The nanobody covers a largely acidic surface of a bacterial DUF4326 domain-containing protein, where strands, loops and a helix present glutamates and aspartates interspersed with aromatic side chains. All structures and binding effects described here are computed with a model, and none has been measured.

Target sequence: MTAPLRIQRRRTKGWRMPPNTVYVGRPTRWGNPFYLLNEEGWPLLECPRALIAPGEGYSGLGFHNDIGWDEAEALVVKLFRERCIDKLPDLAPLRGKNLACWCPLDRPCHADVLLEIANR

Starting nanobody: EVQLVESGGGVVQPGRSLRLSCAASGFTISEYMMHWVRQAPGKGLEWIGNIKRDGKTRYNPSLKSLVTISRDDSTNTLYLQMNSLRAEDTAIYYCARAEKLKSRRSKPKFYWGKGTLVTVSS

This is the structural model for those sequences.
């Protein structure tokens, strides 16, 4: 049995979810609540208010005057790891399963965090 | 020369409302996405919201019910209306003009105003 992998879900004709694979993107309960919007070419971080710490000046909403898209994508995964793990439902359904999301395999994805944690 | 000058700050009691202005010169504000951002003492920058070239706005979810951004193209002025002010709203408030990012690795570029101090105190 091979180690579980991150899978990129696709919309192409004929693509099918591999066996032993769970979709973990939004709107499932394992989805990353931190996400990016394209605001006239600008990455804008969006998240629920409850995930913004009191008194934070920048952290929940993606205004980072020195980061672009690559750094913003890494940030939303970092925030998932830091703020969402202890609030996730039971991860037993994910254990030993490949995890699918829309993110390209060469870009950051919260599915990598879920793979790590579910298979500890 | 591009300039952004914020005004309307000062000391205000909790529960009150305040309107800040950002006078723009050297460019037409309706041609750019414009932002309001604030910085509380000892904290990082906090994004309040934006107004896009077509006039549509988006807000920080933590502030959405408390703030309104508008623009008067005839006076080249950006506004921030703030309601139900609290002590935690004490900050320097900045307007900023954003340039479009050209690539995934580009750094965002902003032209910042001077800032205006709002102190919410009884």
């Amino acid at each position: 049995m091979t180690a579980p992998l991150r899978i990129q879900r696709r919309r192409t004709k004929g693509w099918r979810m591999p066996p032993n694979t769970v979709y973990v993107g939004r709107p499932t309960r394992w989805g990353n609540p931190f996400y990016l919007l394209n605001e006239e070419g600008w990455p804008l971080l969006e998240c629920p208010r409850a995930l913004i710490a009191p008194g934070e000046g920048y952290s929940g909403l993606g205004f980072h005057n020195d980061i672009g898209w690559d750094e913003a994508e890494a940030l939303v995964v970092k925030l998932f790891r830091e703020r969402c793990i202890d609030k996730l439902p039971d991860l037993a359904p994910l254990r030993g399963k490949n995890l699918a999301c829309w993110c390209p395999l060469d870009r950051p994805c919260h599915a990598d965090v879920l793979l790590e944690i579910a298979n500890r | 020369e591009v300039q952004l000058v914020e005004s309307g700050g000062g000391v205000v009691q909790p529960g009150r409302s305040l309107r800040l202005s950002c006078a723009a010169s050297g460019f037409t504000i309706s041609e750019y996405m414009m932002h309001w951002v604030r910085q509380a003492p000892g904290k990082g920058l906090e994004w309040i919201g934006n107004i896009k070239r077509d006039g549509k706005t988006r807000y920080n979810p933590s502030l959405k019910s408390l703030v309104t951004i508008s623009r008067d193209d005839s006076t080249n002025t950006l506004y921030l209306q703030m309601n139900s002010l609290r002590a935690e709203d004490t900050a320097i408030y900045y307007c900023a003009r954003a340039e479009k990012l050209k690539s995934r690795r580009s750094k965002p570029k902003f032209y910042w105003g001077k800032g205006t101090l709002v102190t919410v105190s009884s």

Numbering is sequential along each chain, with no antibody scheme applied. At the start, the binder's Met33 in CDR1 and Lys52, Arg53 and Arg58 in CDR2 gather around target Glu39 and Glu40. CDR3 lies across target Trp42 and reaches Asp70 and Glu73 in the target's helix. This nanobody is the first running best.

## Design 1: positions 53, 101 and 108

Arg53→Lys/Leu101→Gly/Pro108→Arg is predicted to be roughly affinity-neutral. Lys53 keeps the backbone hydrogen bond and packing with target Glu40 but loses the salt bridge, and Gly101 gives up leucine's contact with target Pro43. Arg108 stays on target Trp42, trading contacts with Asp66 and Ile67 for a hydrogen bond to the backbone of target Gly41. The gains and losses may simply cancel, and the starting design remains the running best.

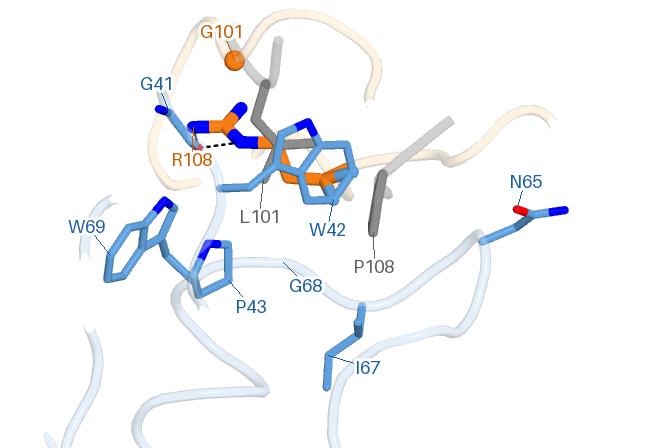
Pro108→Arg and Leu101→Gly near target Gly41, Trp42 and Pro43, with old side chains gray, new ones orange and target residues blue. Here and below, any dashes link polar atoms that lie close in one sampled model; the text counts only contacts that most of the models share.

## Design 2: positions 53 and 108

The Arg53→Tyr/Pro108→Glu variant is predicted to be a worse binder than the running best. It has no reliable placement on the target, so I can reason only from the old contacts. Tyrosine cannot reproduce the salt bridge to target Glu40, and glutamate would bring a negative charge to where proline rests against target Trp42, Asp66 and Ile67.

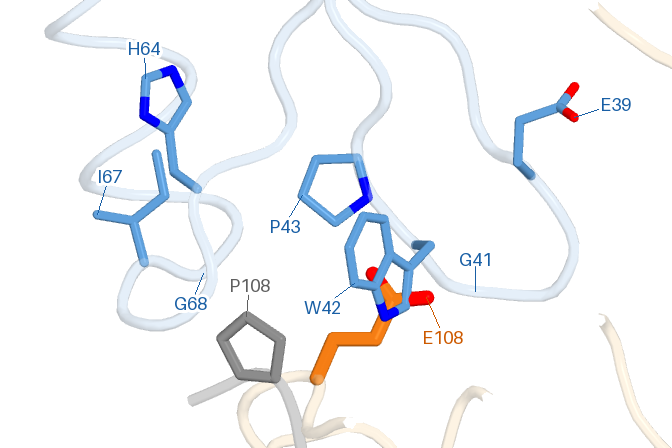
Pro108→Glu laid onto the earlier design's pose, near target Trp42 and Ile67.

## Design 3: positions 33 and 53

Modeling suggests that Met33→Phe/Arg53→Lys loosens binding relative to the running best. Met33 fits against target Glu39, Glu40 and Trp42, where a rigid ring may be harder to accommodate. Lys53 was tolerated in design 1, which casts suspicion on phenylalanine, but neither change is isolated and the variant's pose is uncertain.

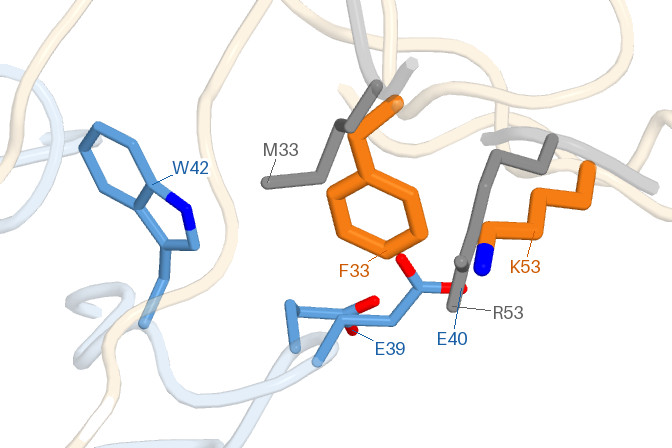
Met33→Phe and Arg53→Lys with target Glu39, Glu40 and Trp42.

## Design 4: positions 58, 104 and 110

In a word, the prediction for Arg58→Tyr/Arg104→Tyr/Phe110→Gly is worse. In the running best, the binder's Arg58 pairs with target Glu39, its Arg104 with target Asp70 and Glu73, and its Phe110 lies against target Trp42 and Asn65. No dependable complex emerges for the variant, and losing either charge or the phenyl ring could be responsible.

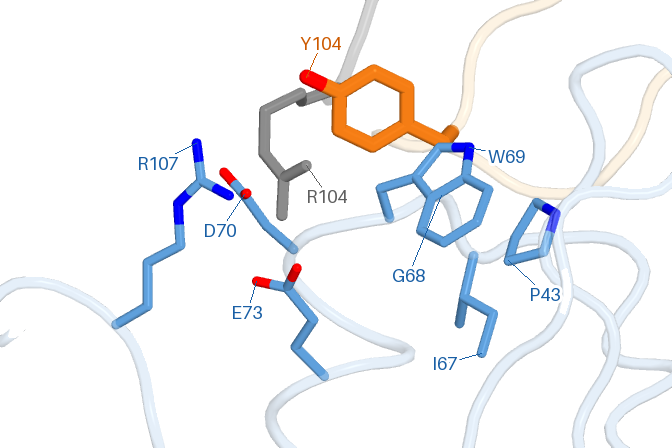
Arg104→Tyr laid onto the earlier design's pose, near target Trp69, Asp70 and Glu73.

## Design 5: positions 107 and 110

Lys107→Arg/Phe110→Leu is predicted to stabilize the complex. The binder's Lys107 only grazes target Asp66 and Glu71, whereas arginine hydrogen-bonds to the Asp66 backbone and forms a salt bridge with Glu71. A guanidinium group is well suited to engaging several acceptors at once.

Leu110 keeps the contacts with target Trp42 and Asn65 and adds Phe63. The binder's His35, Trp47 and Asn60 also gain contacts with target Phe63, Ser59 and Tyr58, respectively. I cannot divide the credit between the substitutions, and both go into the new running best.

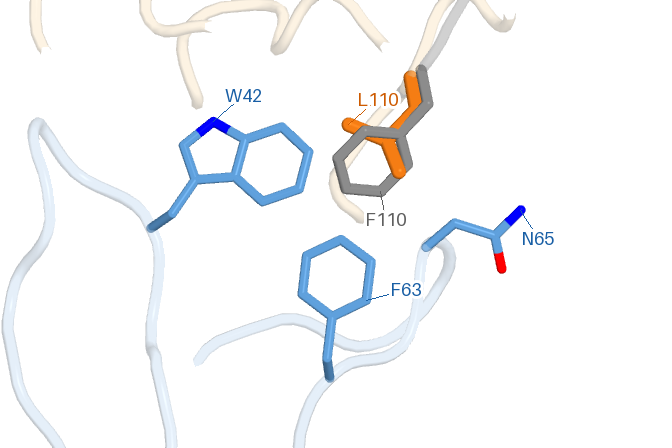
Phe110→Leu with target Trp42, Phe63 and Asn65.

## Design 6: position 101

Leu101→Tyr is computed to be affinity-enhancing. In the running best, leucine rests on target Trp42, while tyrosine reaches target Gly41 and Trp69 as well. Its broad ring probably suits a site bordered by tryptophans and exposed glycine backbone. Contacts shift elsewhere too, with binder Leu45 replacing His35 against target Phe63. Tyr101 is carried forward.

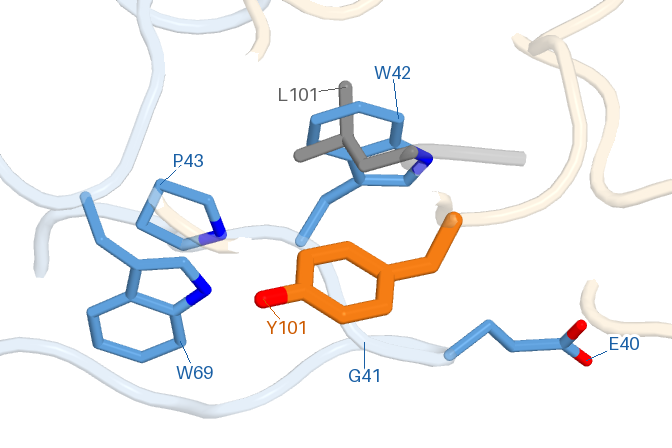
Leu101→Tyr with target Gly41, Trp42 and Trp69.

## Design 7: position 104

Against this target, the Arg104→Ser variant is expected to bind far worse than the running best. Arg104 forms salt bridges with target Asp70 and Glu73, lies against target Trp69 and shares a backbone hydrogen bond with it. Serine merely brushes Trp69. The long, positive side chain appears to be worth much more than any repulsion from the target's own Arg107 nearby, so Arg104 stays.

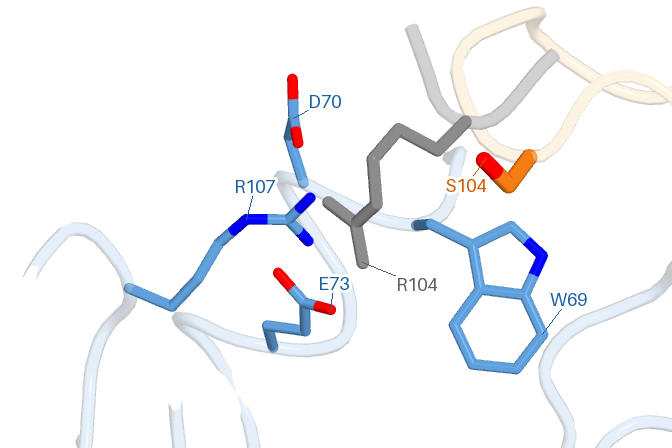
Arg104→Ser with target Trp69, Asp70, Glu73 and Arg107.

## Design 8: positions 33, 58 and 99

The modeled complex suggests that Met33→Leu/Arg58→Lys/Glu99→Asp tightens binding. Leu33 touches target Glu39 and Glu40 as methionine did, and Asp99 preserves the backbone hydrogen bond to target Trp42. Lys58 keeps target Leu44 but loses Leu37 and Glu39, salt bridge included. These contacts do not explain the improvement. All three substitutions enter the running best.

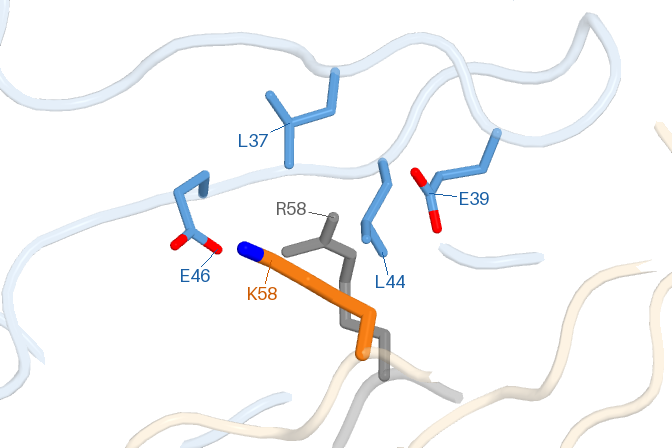
Arg58→Lys with target Leu37, Glu39 and Leu44.

## Design 9: positions 101 and 104

I would sum up the prediction for Tyr101→His/Arg104→Trp as far worse. The variant finds no convincing pose. Histidine offers a smaller, more polar ring to target Trp42 and Trp69, and tryptophan has no charge to pair with target Asp70 and Glu73. Taken with design 7, this hints that bulk cannot stand in for arginine, although His101 may share the blame.

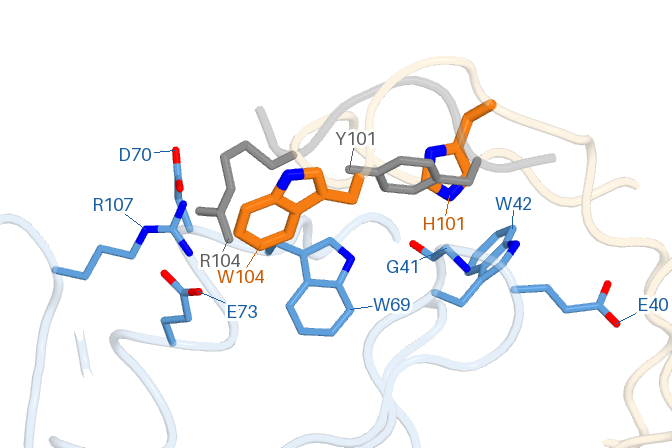
Arg104→Trp and Tyr101→His with target Trp42, Trp69, Asp70 and Glu73.

## Design 10: positions 98, 101 and 110

The computed outcome of Ala98→Ile/Tyr101→Ile/Leu110→Ser is a greatly destabilized complex. Ile98 makes fuller contact with target Trp42 than alanine does. Ile101 leaves that tryptophan, lying against target Pro43, Gly68 and Trp69 with a backbone hydrogen bond to Gly41. Ser110 loses leucine's packing against target Phe63. The new contacts apparently fail to make up for the aromatic ring at 101, the hydrophobic side chain at 110, or both.

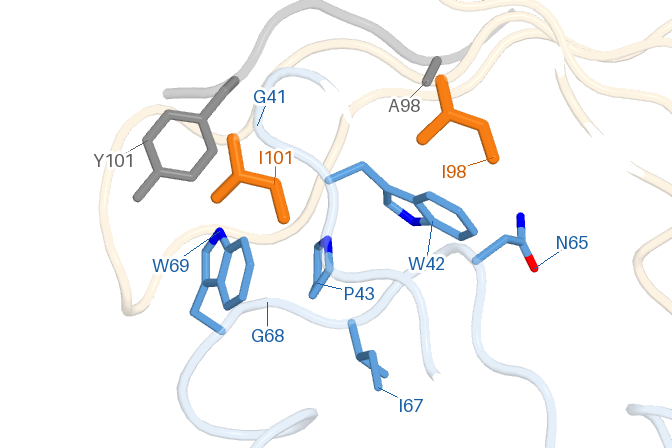
Tyr101→Ile and Ala98→Ile with target Gly41, Trp42, Pro43 and Trp69.

## Design 11: position 50

Asn50→Arg is predicted to be strongly affinity-reducing. Asn50 hydrogen-bonds to target Glu39, and an arginine might seem a natural partner for that acid, yet the variant cannot be placed with confidence. Binder Lys52 already pairs with the same glutamate, so my guess is that another long cation crowds a spot that fits a short amide.

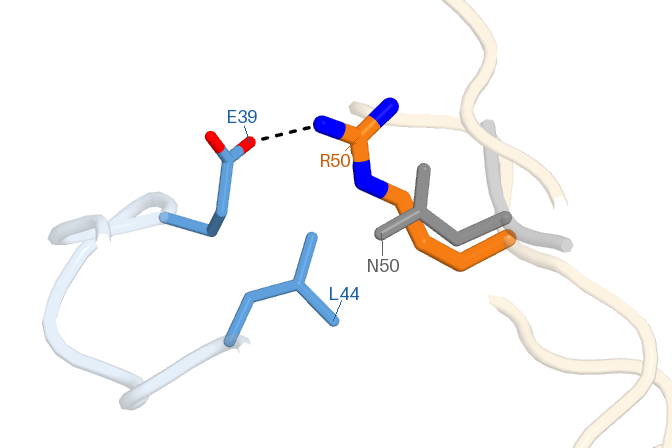
Asn50→Arg with target Glu39 and Leu44.

## Design 12: position 33

The Leu33→Val variant is modeled as a worse binder than the running best. Leucine contacts target Glu39 and Glu40, but valine retains only Glu40, probably because it is too short to cover both. Farther away, binder Arg104 loses its backbone hydrogen bond with target Trp69. Leu33 is retained.

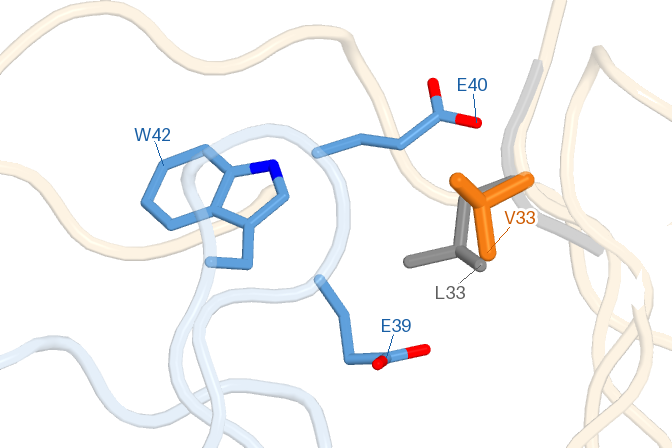
Leu33→Val with target Glu39, Glu40 and Trp42.

## Design 13: positions 52, 54 and 100

Modeling indicates that Lys52→Gly/Asp54→Thr/Lys100→Asn greatly loosens binding. In the running best, Lys52 lies against target Glu39 and Glu40 and forms a salt bridge with Glu39, while binder Asp54 and Lys100 only skim the target. Losing Lys52 is therefore the likeliest cause, though there is no trustworthy pose or single substitution to confirm it.

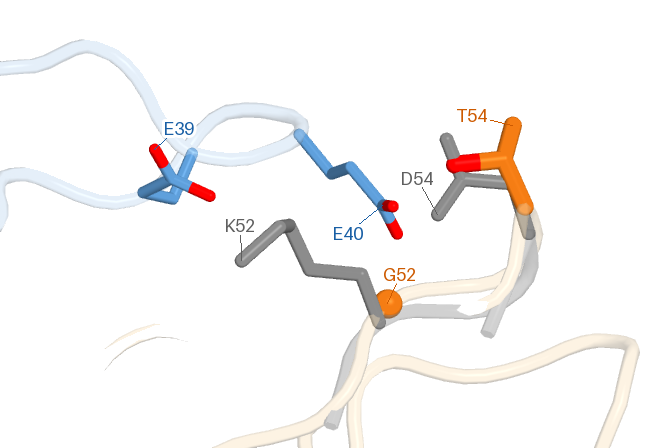
Lys52→Gly and Asp54→Thr with target Glu39 and Glu40.

## Design 14: positions 33 and 99

Put briefly, the prediction for Leu33→Gln/Asp99→Tyr is far worse. Glutamine puts a polar amide where leucine leans on target Glu39 and Glu40. Tyrosine could in principle keep the backbone hydrogen bond from position 99 to target Trp42, but its bulk may disturb the base of CDR3. With the binding mode unresolved, both explanations are conjecture.

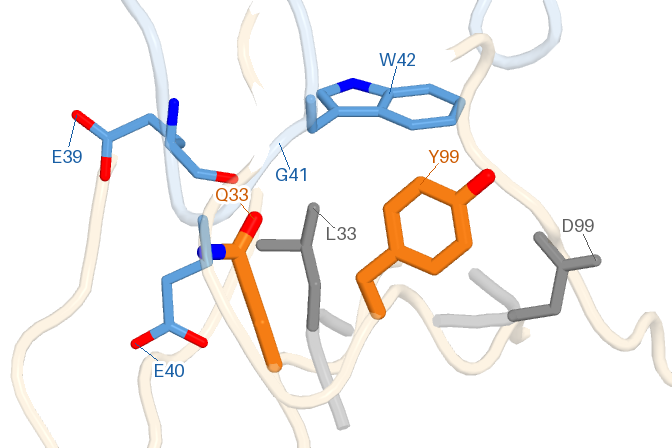
Leu33→Gln and Asp99→Tyr with target Glu39, Glu40 and Trp42.

## Design 15: positions 99, 101 and 110

Asp99→Leu/Tyr101→Phe/Leu110→Glu is expected to destabilize the complex severely. Again the model settles on no clear pose. Glu110 would put a charge against target Phe63, and Leu99 might alter the loop where its backbone meets target Trp42. Phe101 removes only a hydroxyl and looks the mildest change, but its effect cannot be separated from the others.

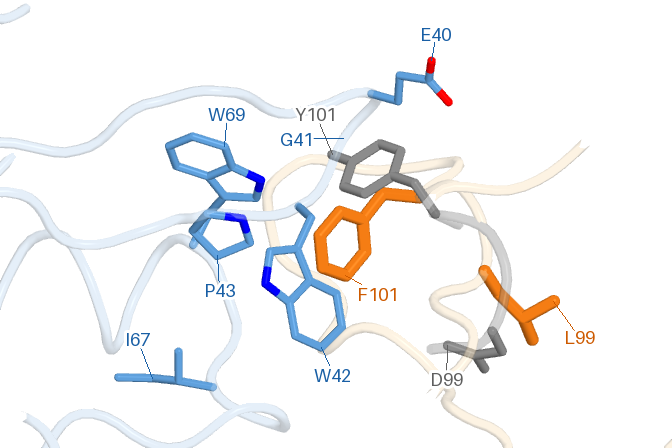
Tyr101→Phe and Asp99→Leu with target Gly41, Trp42 and Trp69.

## Design 16: positions 54, 99 and 107

Asp54→Arg/Asp99→Glu/Arg107→Ile comes out as strongly affinity-reducing in the prediction. Arg54 finds no consistent partner on the target, and Glu99, present in earlier running bests, keeps the backbone hydrogen bond to target Trp42. Binder Ile107 loses the salt bridge to target Glu71 and makes only glancing contacts. That loss is a plausible cause, although binder Arg104 also loses its backbone hydrogen bond with target Trp69.

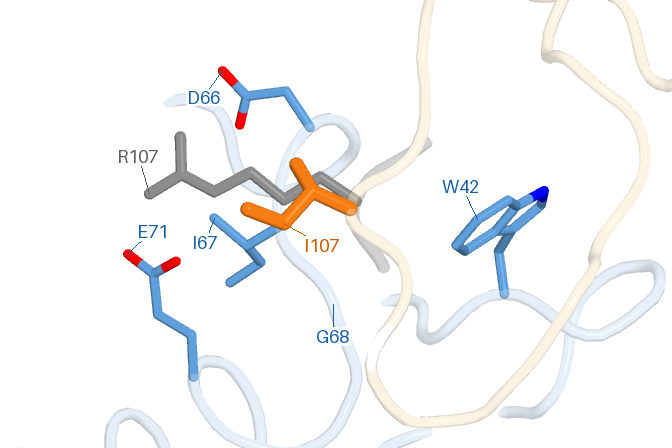
The binder's Arg107→Ile with target Trp42, Asp66, Gly68 and Glu71.

## Design 17: position 101

The Tyr101→Ala variant is predicted to be a far worse binder than the running best. Tyrosine spans target Gly41, Trp42 and Trp69, whereas alanine scarcely reaches Gly41. Binder Ala98 and Lys100 pick up contacts with target Trp42 and Gly41, evidently without compensating. Together with design 6, this argues that the site rewards a large ring, and Tyr101 stays.

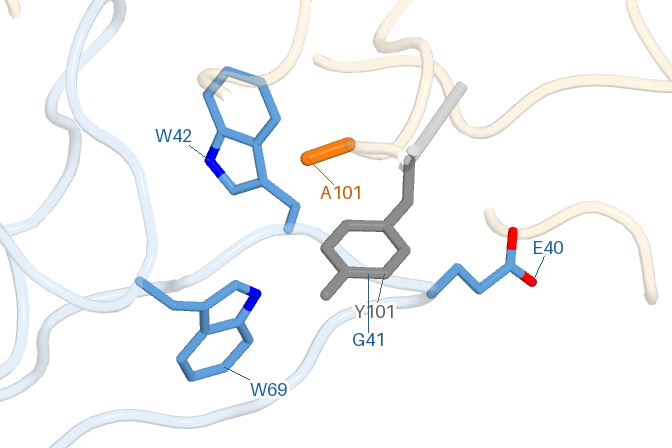
Tyr101→Ala with target Gly41, Trp42 and Trp69.

## What the target wants

The overall best is design 8, which carries Met33→Leu/Arg58→Lys/Glu99→Asp/Leu101→Tyr/Lys107→Arg/Phe110→Leu relative to the start. It is predicted to bind far better than the starting nanobody, and its interface is modeled with moderate confidence.

Final sequence: EVQLVESGGGVVQPGRSLRLSCAASGFTISEYLMHWVRQAPGKGLEWIGNIKRDGKTKYNPSLKSLVTISRDDSTNTLYLQMNSLRAEDTAIYYCARADKYKSRRSRPKLYWGKGTLVTVSS

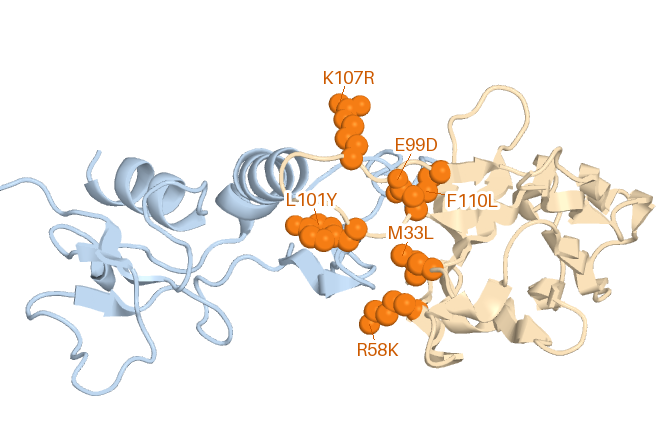
The whole final complex, with the target pale blue, the binder pale orange and side chains that differ from the start as orange spheres.

The predictions favor a CDR3 that combines aromatic packing with well-placed positive charge. The clearest evidence is for tyrosine at 101, against target Trp42 and Trp69, and arginine at 104, against target Asp70 and Glu73. Combined substitutions also support arginine at binder position 107, facing target Glu71, and leucine at 110, which joins framework Val37, Leu45 and Trp112 around target Phe63. Every running best keeps an acidic residue at 99 and proline at 108.

Around target Glu39 and Glu40, the favored binder has leucine at 33, a short hydrogen-bonding asparagine at 50, and basic side chains at 52 and 53. The predictions argue against shrinking positions 33, 101 or 104 and, less directly, against a polar residue at 110 or the loss of Lys52. They also disfavor arginine at 50: even on this acidic surface, a positive side chain seems to help only where it fits.